Client: Which surface of the target does the binder cover?

Consultant: The target is a bacterial four helix bundle protein, and the site spans a face of its C-terminal helix, a stretch near the N-terminus and a few residues from mid-chain. All structures and outcomes here are model predictions, untested by experiment.

Client: The target sequence is: MAFKFESLKIWKESVKFASEVYDLTKKFPKSEQFGLTNQLNRAAVSISLNIAEGEGRGSDSDLSRFIRIAIGSLNEVVTILHVCLDQKYISQKEFDIFYKRCENISKMLHGFLNYLKL

The starting antibody Fv, with its heavy and light chains each numbered sequentially, is: VH: QVQLVQSGAEVKKPGSSVKVSCKASGGFKRFSIDSWVRQAPGQGLEWMGGIATLNDAANYAQKFQGRVTITADESTSTAYMELSSLRSEDTAVYYCARLDIEDLSSFFWGQGTLVTVSS VL: DIQMTQSPSSLSASVGDRVTITCRASQSVSYWINWYQQKPGKAPKLLIYAASNKGSGVPSRFSGSGSGTDFTLTISSLQPEDFATYYCQQFKSGPLTFGQGTKVEIK

Folding the sequences together gives this model.
């Protein structure tokens, strides 16, 4: 990889996840274009952006801090998915799929935090 | 896909030292927990020590503190565990194990190295 | 140090039985626990990672549950090839301690 962070599996998975979120939001009503569509897409991309920034800062302390910020963005995604389900913008099946993806990413991010404390 | 290949069985006298090697076929892993675990005949698994590879932070179980040294050679992707002042109670199979923090399903064990301590 | 206590230390069961093995941590390990299967003369094999996730190629009859201090490995329908010793290990904090093991014997 040309950049160090590009070899990180958690970064690759979060970028793929963000792309899947963009596909999910394509069907959202135009009235949400600057609302939930924008908020969900931004939160999903922020996960990968914070991972990359933490890696680029070069210290364990900075990596830890940015991983925690990425977790915050992931929690934002989960919250918005619940709202999207309640508004019927996504099906229960779609919610379950994306929620499971969020759980997996959450375990990877918290695994990094635990690793950095060891 | 990573394989951990350990050095061969050894027979040692009490009071001597043993050094077991563990070579990783997939190379050095930046974000891993690399452990050494032993198992005496008929007994359970016992964690001896290990390192977080990002910062080379080593931990040793208190029982082995002062007798065990864990080192690594990144250029050859080989880790070493040296146990000194051997006694008959140190007769065991010694394993290296690697947990990949980026993929928690990626947990690999070496094949084990039998170390026999007898007079 | 975090102590891991497995229960039972051994059990005997028939093919088809539901088997439950528990592991209790002396303090919270969140979900940072693995389960391993070890057959005689072989290295341990990962069964369950992060409390509830099946390892690669692990049959569906194996499942893990729990968080914090209390964890369970379940074999829903015991098979002859499941004769082995099972271990839990925490990796929340060093030293990365193992449970003492549970030997499962087929009647």
């Amino acid at each position: 990889m040309a950049f160090k962070f590009e070899s990180l599996k958690i970064w690759k998975e979060s970028v793929k996840f963000a792309s899947e979120v963009y596909d999910l939001t394509k069907k959202f009503p135009k009235s949400e274009q600057f609302g939930l569509t924008n908020q969900l897409n931004r939160a999903a991309v922020s996960i990968s952006l914070n991972i990359a920034e933490g890696e680029g800062r070069g210290s364990d302390s900075d990596l830890s801090r940015f991983i925690r910020i990425a977790i915050g963005s992931l929690n934002e995604v989960v919250t918005i998915l619940h709202v999207c389900l309640d508004q019927k913008y996504i099906s229960q099946k779609e919610f379950d799929i994306f929620y499971k993806r969020c759980e997996n990413i959450s375990k990877m991010l918290h695994g990094f935090l635990n690793y950095l404390k060891l | 896909q990573v394989q951990l290949v350990q050095s061969g069985a050894e027979v040692k006298k009490p009071g001597s030292s043993v050094k077991v090697s563990c070579k990783a076929s997939g190379g050095f892993k930046r974000f891993s927990i690399d452990s050494w675990v032993r198992q005496a005949p008929g007994q359970g698994l016992e964690w001896m020590g290990g390192i977080a590879t990002l910062n080379d932070a080593a931990n040793y179980a208190q029982k082995f503190q002062g007798r065990v040294t864990i080192t690594a050679d990144e250029s050859t992707s080989t880790a070493y565990m040296e146990l000194s002042s051997l006694r008959s109670e140190d007769t065991a199979v010694y394993y290296c194990a690697r947990l990949d923090i980026e993929d928690l399903s990626s947990f690999f064990w070496g094949q084990g190295t039998l170390v026999t301590v007898s007079s | 140090d975090i102590q891991m206590t497995q229960s039972p230390s051994s059990l005997s069961a028939s093919v088809g039985d539901r088997v439950t093995i528990t592991c209790r941590a002396s303090q919270s390990v969140s979900y940072w626990i693995n389960w391993y299967q070890q057959k005689p003369g072989k290295a341990p094999k990962l069964l369950i990672y992060a409390a509830s996730n099946k390892g690669s190629g692990v049959p569906s009859r194996f499942s893990g549950s729990g968080s914090g201090t209390d964890f369970t490995l379940t074999i829903s329908s015991l098979q002859p090839e499941d004769f082995a010793t099972y271990y839990c290990q925490q990796f929340k904090s060093g030293p990365l301690t193992f449970g003492q093991g549970t030997k499962v014997e087929i009647k």

For trial 1, is heavy E102D a gain, a loss or no change?

Consultant: A large predicted gain, and it becomes the incumbent. The starting design has no dependable placement on the target. With D102 in CDR-H3, the binder settles against target L8, K9 and F112, and the aspartate hydrogen-bonds to the K9 backbone. The charge is the same, so the shorter reach probably suits that backbone better.

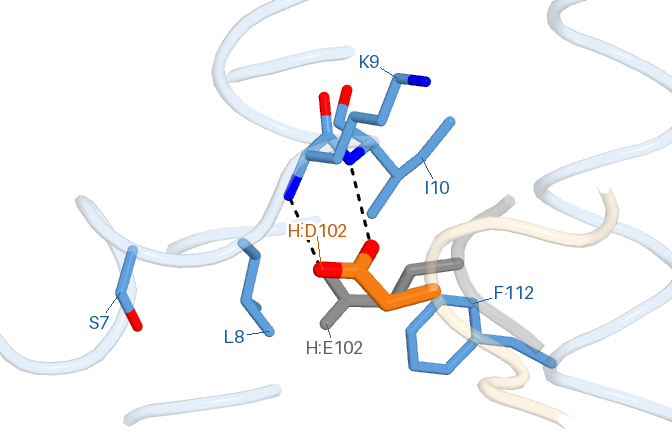
Heavy E102D near target L8, K9, I10 and F112, with the old side chain gray, the new one orange and target residues blue. Only one of the repeated predictions is pictured each time, with dashes for its possible hydrogen bonds; the text goes by what most predictions agree on, which may be fewer bonds.

Client: In trial 2, do heavy A52E, light Y31K and light S52Y help or hurt?

Consultant: They hurt predicted binding badly. In the incumbent, heavy A52 rests on target Y115, light Y31 lies against target K107, and light S52 hydrogen-bonds to that lysine. The variant cannot be placed reliably. A new lysine beside K107 might be repelled, but any of the three could be responsible.

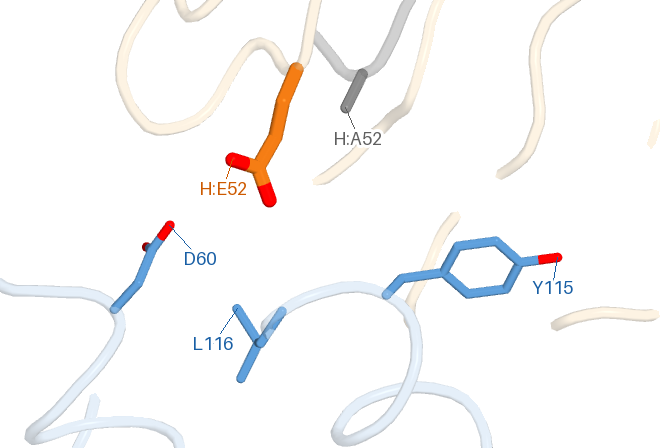
Heavy A52E with target D60, Y115 and L116.

Client: Is there any binding benefit from heavy D102V with heavy L104D in trial 3?

Consultant: None; the pair is a serious predicted liability, with no clear bound arrangement. Valine cannot make the side-chain hydrogen bond from D102 to target K9, and L104, which only grazes target K107, trades a hydrophobic group for a charge. Their effects cannot be separated here.

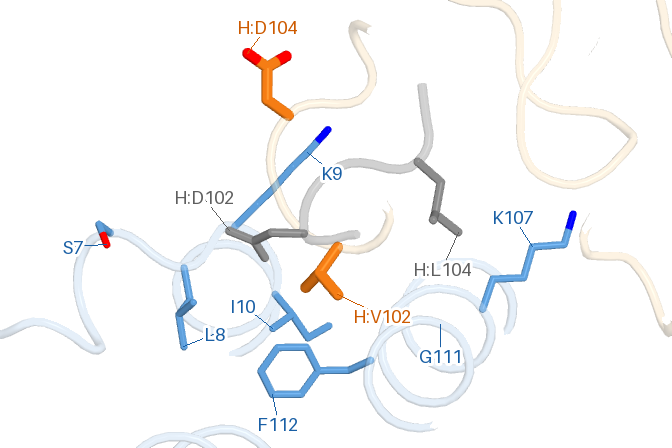
Heavy D102V and L104D with target L8, K9, K107, G111 and F112.

Client: Would you keep or drop trial 4, heavy D102I with light N53D?

Consultant: Drop it; predicted binding suffers greatly, and the docking becomes uncertain. Isoleucine removes the polar group that meets the target K9 backbone. Light N53, in CDR-L2, hydrogen-bonds to target K107, so an aspartate there looks chemically reasonable, yet it does not rescue the pair.

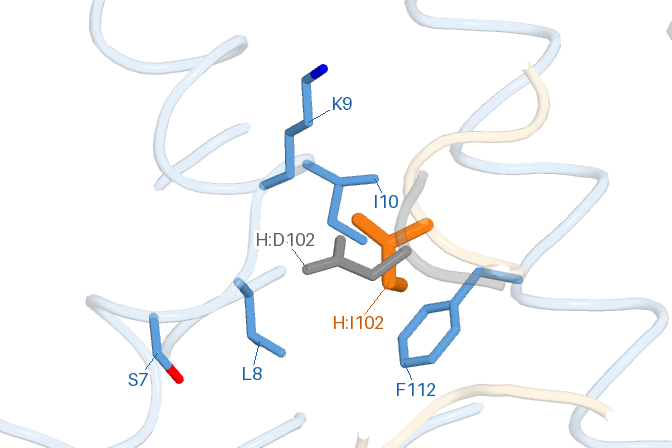
Heavy D102I with target L8, K9, I10 and F112.

Client: How do you classify binding in trial 5, with heavy F31L and heavy L104N?

Consultant: Sharply decreased in the prediction, with no trustworthy complex to inspect. F31, in CDR-H1, sits among target L8, L63 and F112, a hydrophobic cluster that leucine may fill less well. But L104 turns polar at the same time, so the blame stays open.

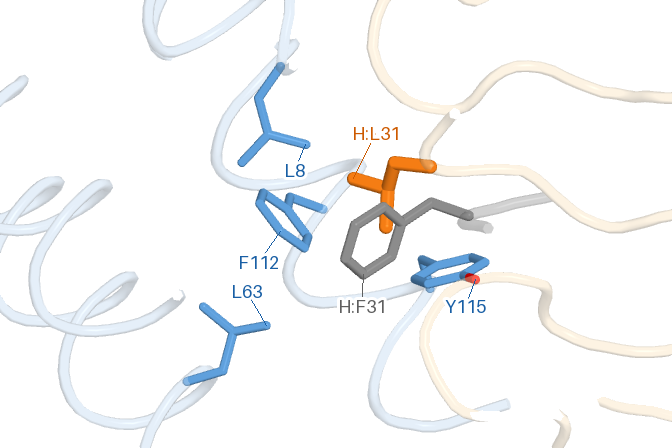
Heavy F31L with target L8, L63, F112 and Y115.

Client: Trial 6 pairs heavy A52K with heavy D102I. Gain, loss or no change?

Consultant: A predicted loss, though the binder still docks. K52 keeps the contact with target Y115, reaches L118 and hydrogen-bonds to the L116 and L118 backbones. I102 retains its neighbors and adds target I10, but loses the bond to K9. Heavy N55 gains a hydrogen bond to target D60, while light A50 and S52 lose theirs to K107. The new contacts apparently fail to repay the lost ones.

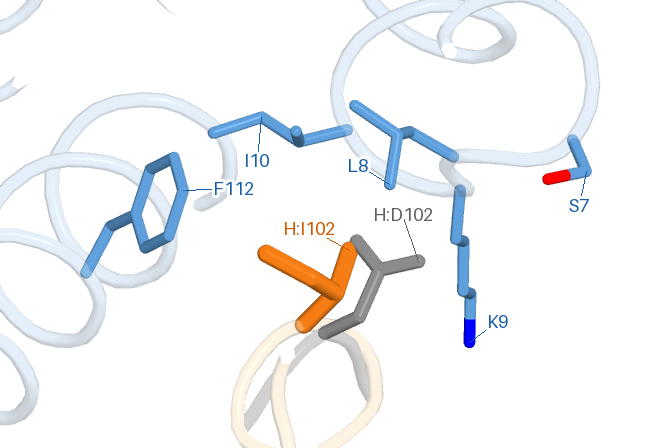
Heavy D102I with target S7, L8, K9, I10 and F112.

Client: Do heavy I33S and heavy L54E help or hurt in trial 7?

Consultant: They hurt the modelled binding. I33 and L54 both lean on target Y115, and L54 also hydrogen-bonds to it through the backbone. Neither replacement holds a lasting contact, and light A50 stops nestling against target K107, although heavy N55 bonds to D60. Taking hydrophobic cover away from the tyrosine is a plausible cause.

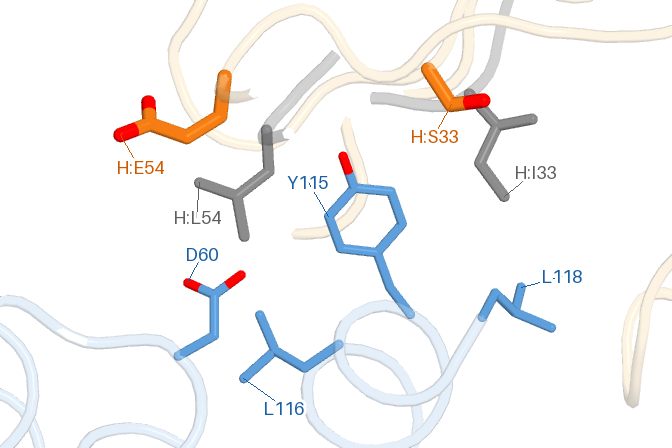
Heavy L54E and I33S with target D60, Y115, L116 and L118.

Client: Does trial 8, heavy R30V with heavy S32G, bring any benefit?

Consultant: No, it is predicted to do great harm, and the binder has no settled position. R30 forms a salt bridge with target E55, despite lying near the positive K4, and valine cannot replace that. S32 merely brushes target Y115, but glycine could loosen CDR-H1. Either might matter.

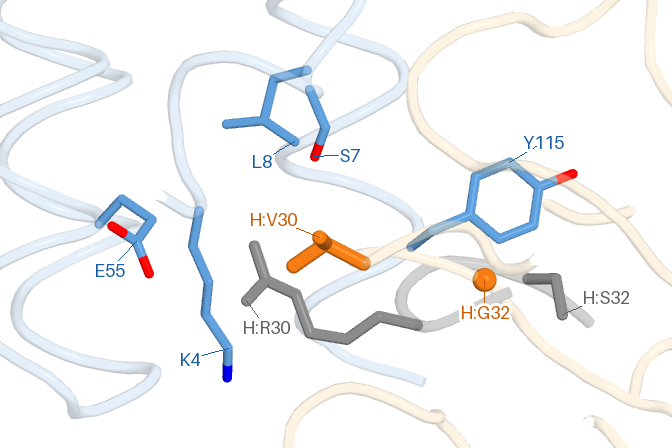
Heavy R30V and S32G with target K4, L8, E55 and Y115.

Client: Keep or drop heavy I33F with light W32F, in trial 9?

Consultant: Keep it; predicted binding improves greatly, and this is the new incumbent. Heavy F33 holds target Y115 and extends to L118. The smaller ring at light 32 stays on target H110 and trades G111 for N114. Heavy L104 now meets G111, heavy L54 meets D60, and heavy R30 is clear of the like charge on K4. The binder seems to seat better along the helix, though neither mutation can claim that alone.

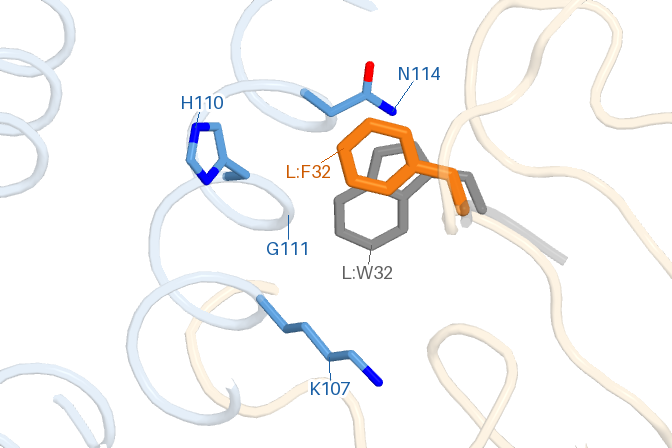
Light W32F with target K107, H110, G111 and N114.

Client: Is binding increased, decreased or unchanged by heavy L99F in trial 10?

Consultant: Decreased, by the prediction. Both side chains touch target Y115, but with F99, heavy L104 leaves that tyrosine and picks up K107. The rigid ring may crowd this part of CDR-H3 without gaining a new partner.

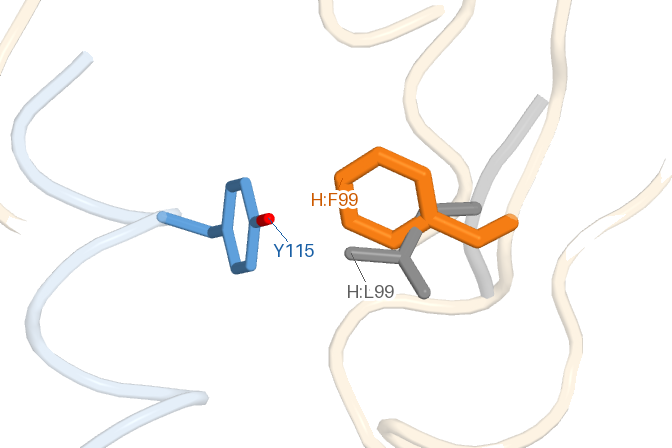
Heavy L99F with target Y115.

Client: Trial 11 is heavy L104D by itself. Gain, loss or no change?

Consultant: A large predicted loss. L104 covers target G111 and Y115, whereas D104 forms a salt bridge with K9 in a rearranged complex. Heavy F31, S32 and A52 gain contact with Y115, but heavy L99 loses it, D102 leaves target F112, and D103 leaves K9. The salt bridge seems a poor exchange for a hydrophobic fit against the helix.

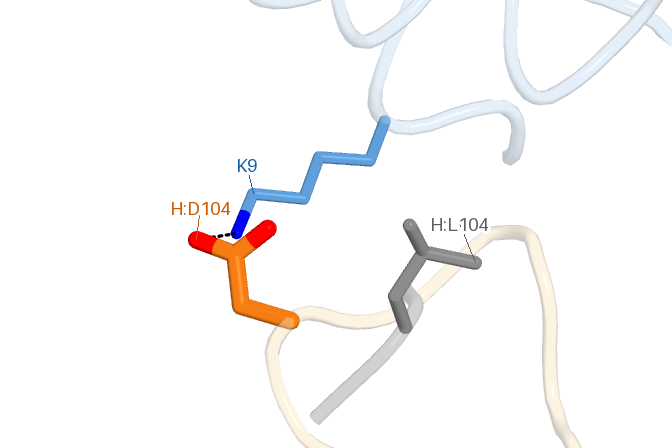
Heavy L104D with target K9, the old binder laid onto the new pose.

Client: Does heavy L104A help or hurt in trial 12?

Consultant: It hurts predicted binding severely. Alanine makes no persistent contact where leucine reaches target G111 and Y115. Light A50 loses its close fit with target K107, light N53 loses a hydrogen bond to N104, and heavy R30 is back near K4. Since alanine adds no charge, the position probably needs hydrophobic bulk, which can fill the space over a glycine in a helix.

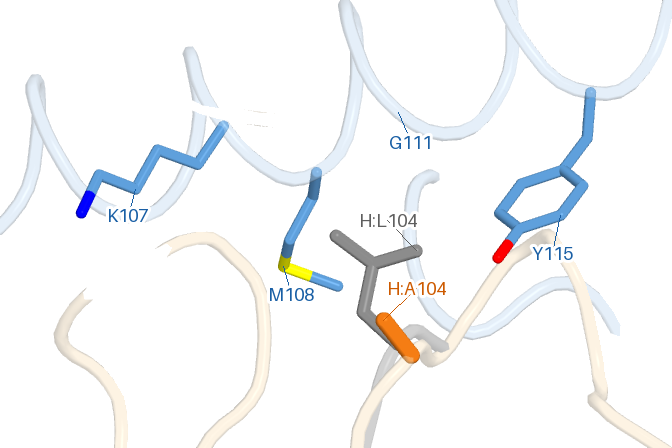
Heavy L104A with target K107, M108, G111 and Y115.

Client: Any benefit from light G94W in trial 13?

Consultant: None; it is a predicted liability. G94, in CDR-L3, only skims target L118. Tryptophan makes fuller contact, but light L96 loses its hold on the same leucine. The ring may just displace an existing partner, or the loop may need glycine's flexibility.

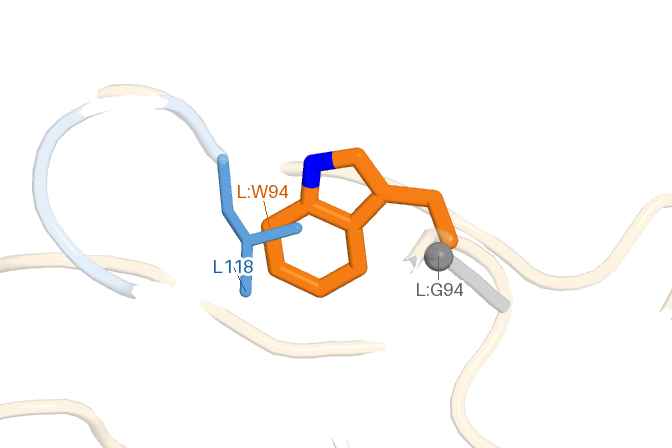
Light G94W with target L118.

Client: Would you keep trial 14, heavy L99F with light K92N?

Consultant: Drop it; predicted binding falls steeply. F99 still touches target Y115, and N92 preserves the backbone hydrogen bond to target N114. Light F32 gains target G111, but heavy L104 loses it, heavy L54 leaves D60, and light L96 leaves L118. The fall exceeds that of L99F alone, suggesting K92N adds harm in this pairing, though its own contact does not explain why.

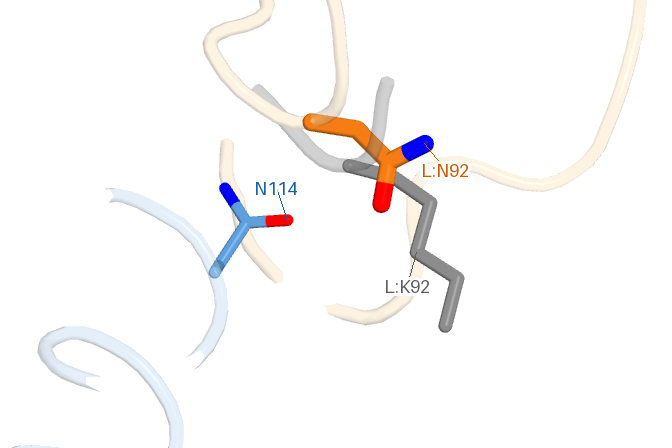
Light K92N with target N114.

Client: How do you classify trial 15, heavy L54F with heavy L99Q?

Consultant: Predicted binding is increased, and this takes over as the incumbent. F54, in CDR-H2, stays against target D60 and reaches L116, as heavy F31 now does too. Q99 keeps the contact with target Y115, while heavy L104 loses it and light L96 loses L118. Covering L116 may drive the gain, and flexible glutamine may fit where phenylalanine seems crowded, but neither mutation is tried alone.

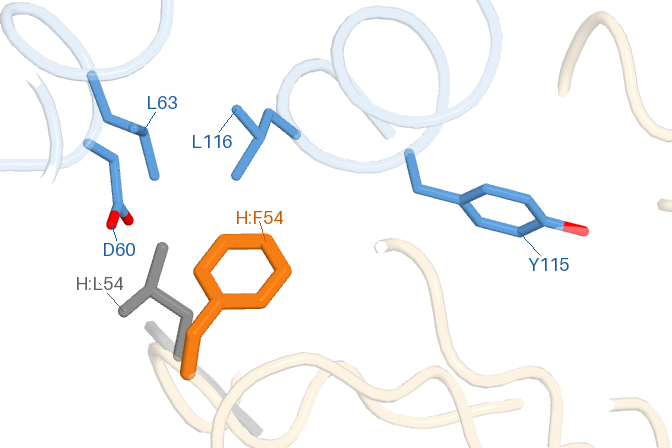
Heavy L54F with target D60, L63, Y115 and L116.

Client: Trial 16 combines heavy F33Y, light Y31F and light F91W. Gain, loss or no change?

Consultant: A predicted gain, so all three carry forward. Heavy Y33 keeps target Y115 and L118. Light F31 gives up a hydrogen bond to target H110 but lies against both H110 and K107. Light W91 retains Y115 and the backbone bond to N114, and its larger ring also covers G111. Heavy F31 loses L116. Better coverage of the glycine is a possible reason, though the credit cannot be divided.

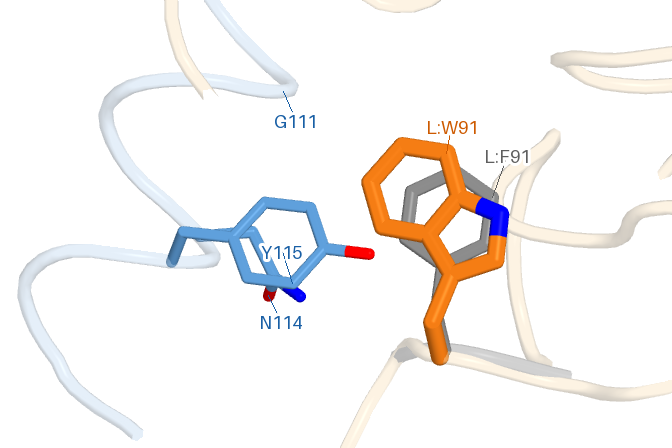
Light F91W with target G111, N114 and Y115.

Client: Which design is best overall?

Consultant: The one from trial 16, with a confidently modelled interface and far better predicted binding than the start. It carries heavy I33Y, L54F, L99Q and E102D, plus light Y31F, W32F and F91W.

Its sequence is: VH: QVQLVQSGAEVKKPGSSVKVSCKASGGFKRFSYDSWVRQAPGQGLEWMGGIATFNDAANYAQKFQGRVTITADESTSTAYMELSSLRSEDTAVYYCARQDIDDLSSFFWGQGTLVTVSS VL: DIQMTQSPSSLSASVGDRVTITCRASQSVSFFINWYQQKPGKAPKLLIYAASNKGSGVPSRFSGSGSGTDFTLTISSLQPEDFATYYCQQWKSGPLTFGQGTKVEIK

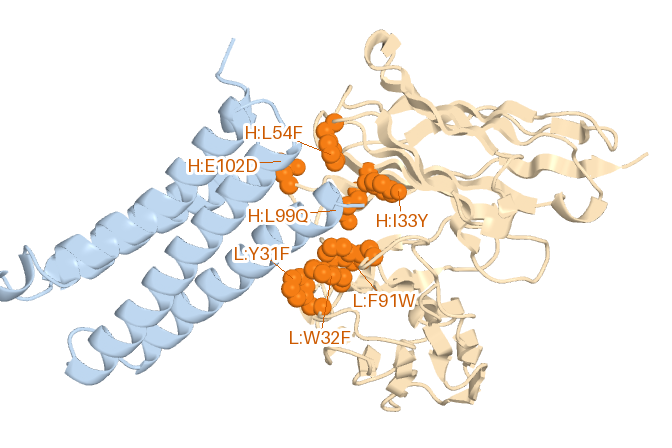
The whole final complex, with the target pale blue, the binder pale orange and side chains that differ from the start as orange spheres.

Client: So what does this target want from a binder?

Consultant: The predictions favor aromatic and hydrophobic cover on the C-terminal helix. Target Y115 is surrounded by heavy Y33, Q99 and I101 and light W91. Heavy L104 lies over M108 and G111, heavy F54 reaches L116, and light F31 and F32 flank H110. Heavy F31 fills the patch formed by L8, L63 and F112.

Polar contacts frame that core. Heavy D102 bonds to the backbone at target K9 and I10, heavy R30 pairs with E55, and heavy N55 bonds to D60. Light A50, S52 and N53 engage K107, and the backbones of light W91 and K92 hold N114.

The clearest preferences, from single mutations, are for aspartate over glutamate at heavy 102 and for leucine over alanine or aspartate at heavy 104. The predictions also advise against phenylalanine at heavy 99 and tryptophan at light 94. With less certainty, because the mutations come in combinations, they disfavor aliphatic replacements for heavy D102, losing heavy R30, and putting small polar or acidic residues at heavy 33 and 54.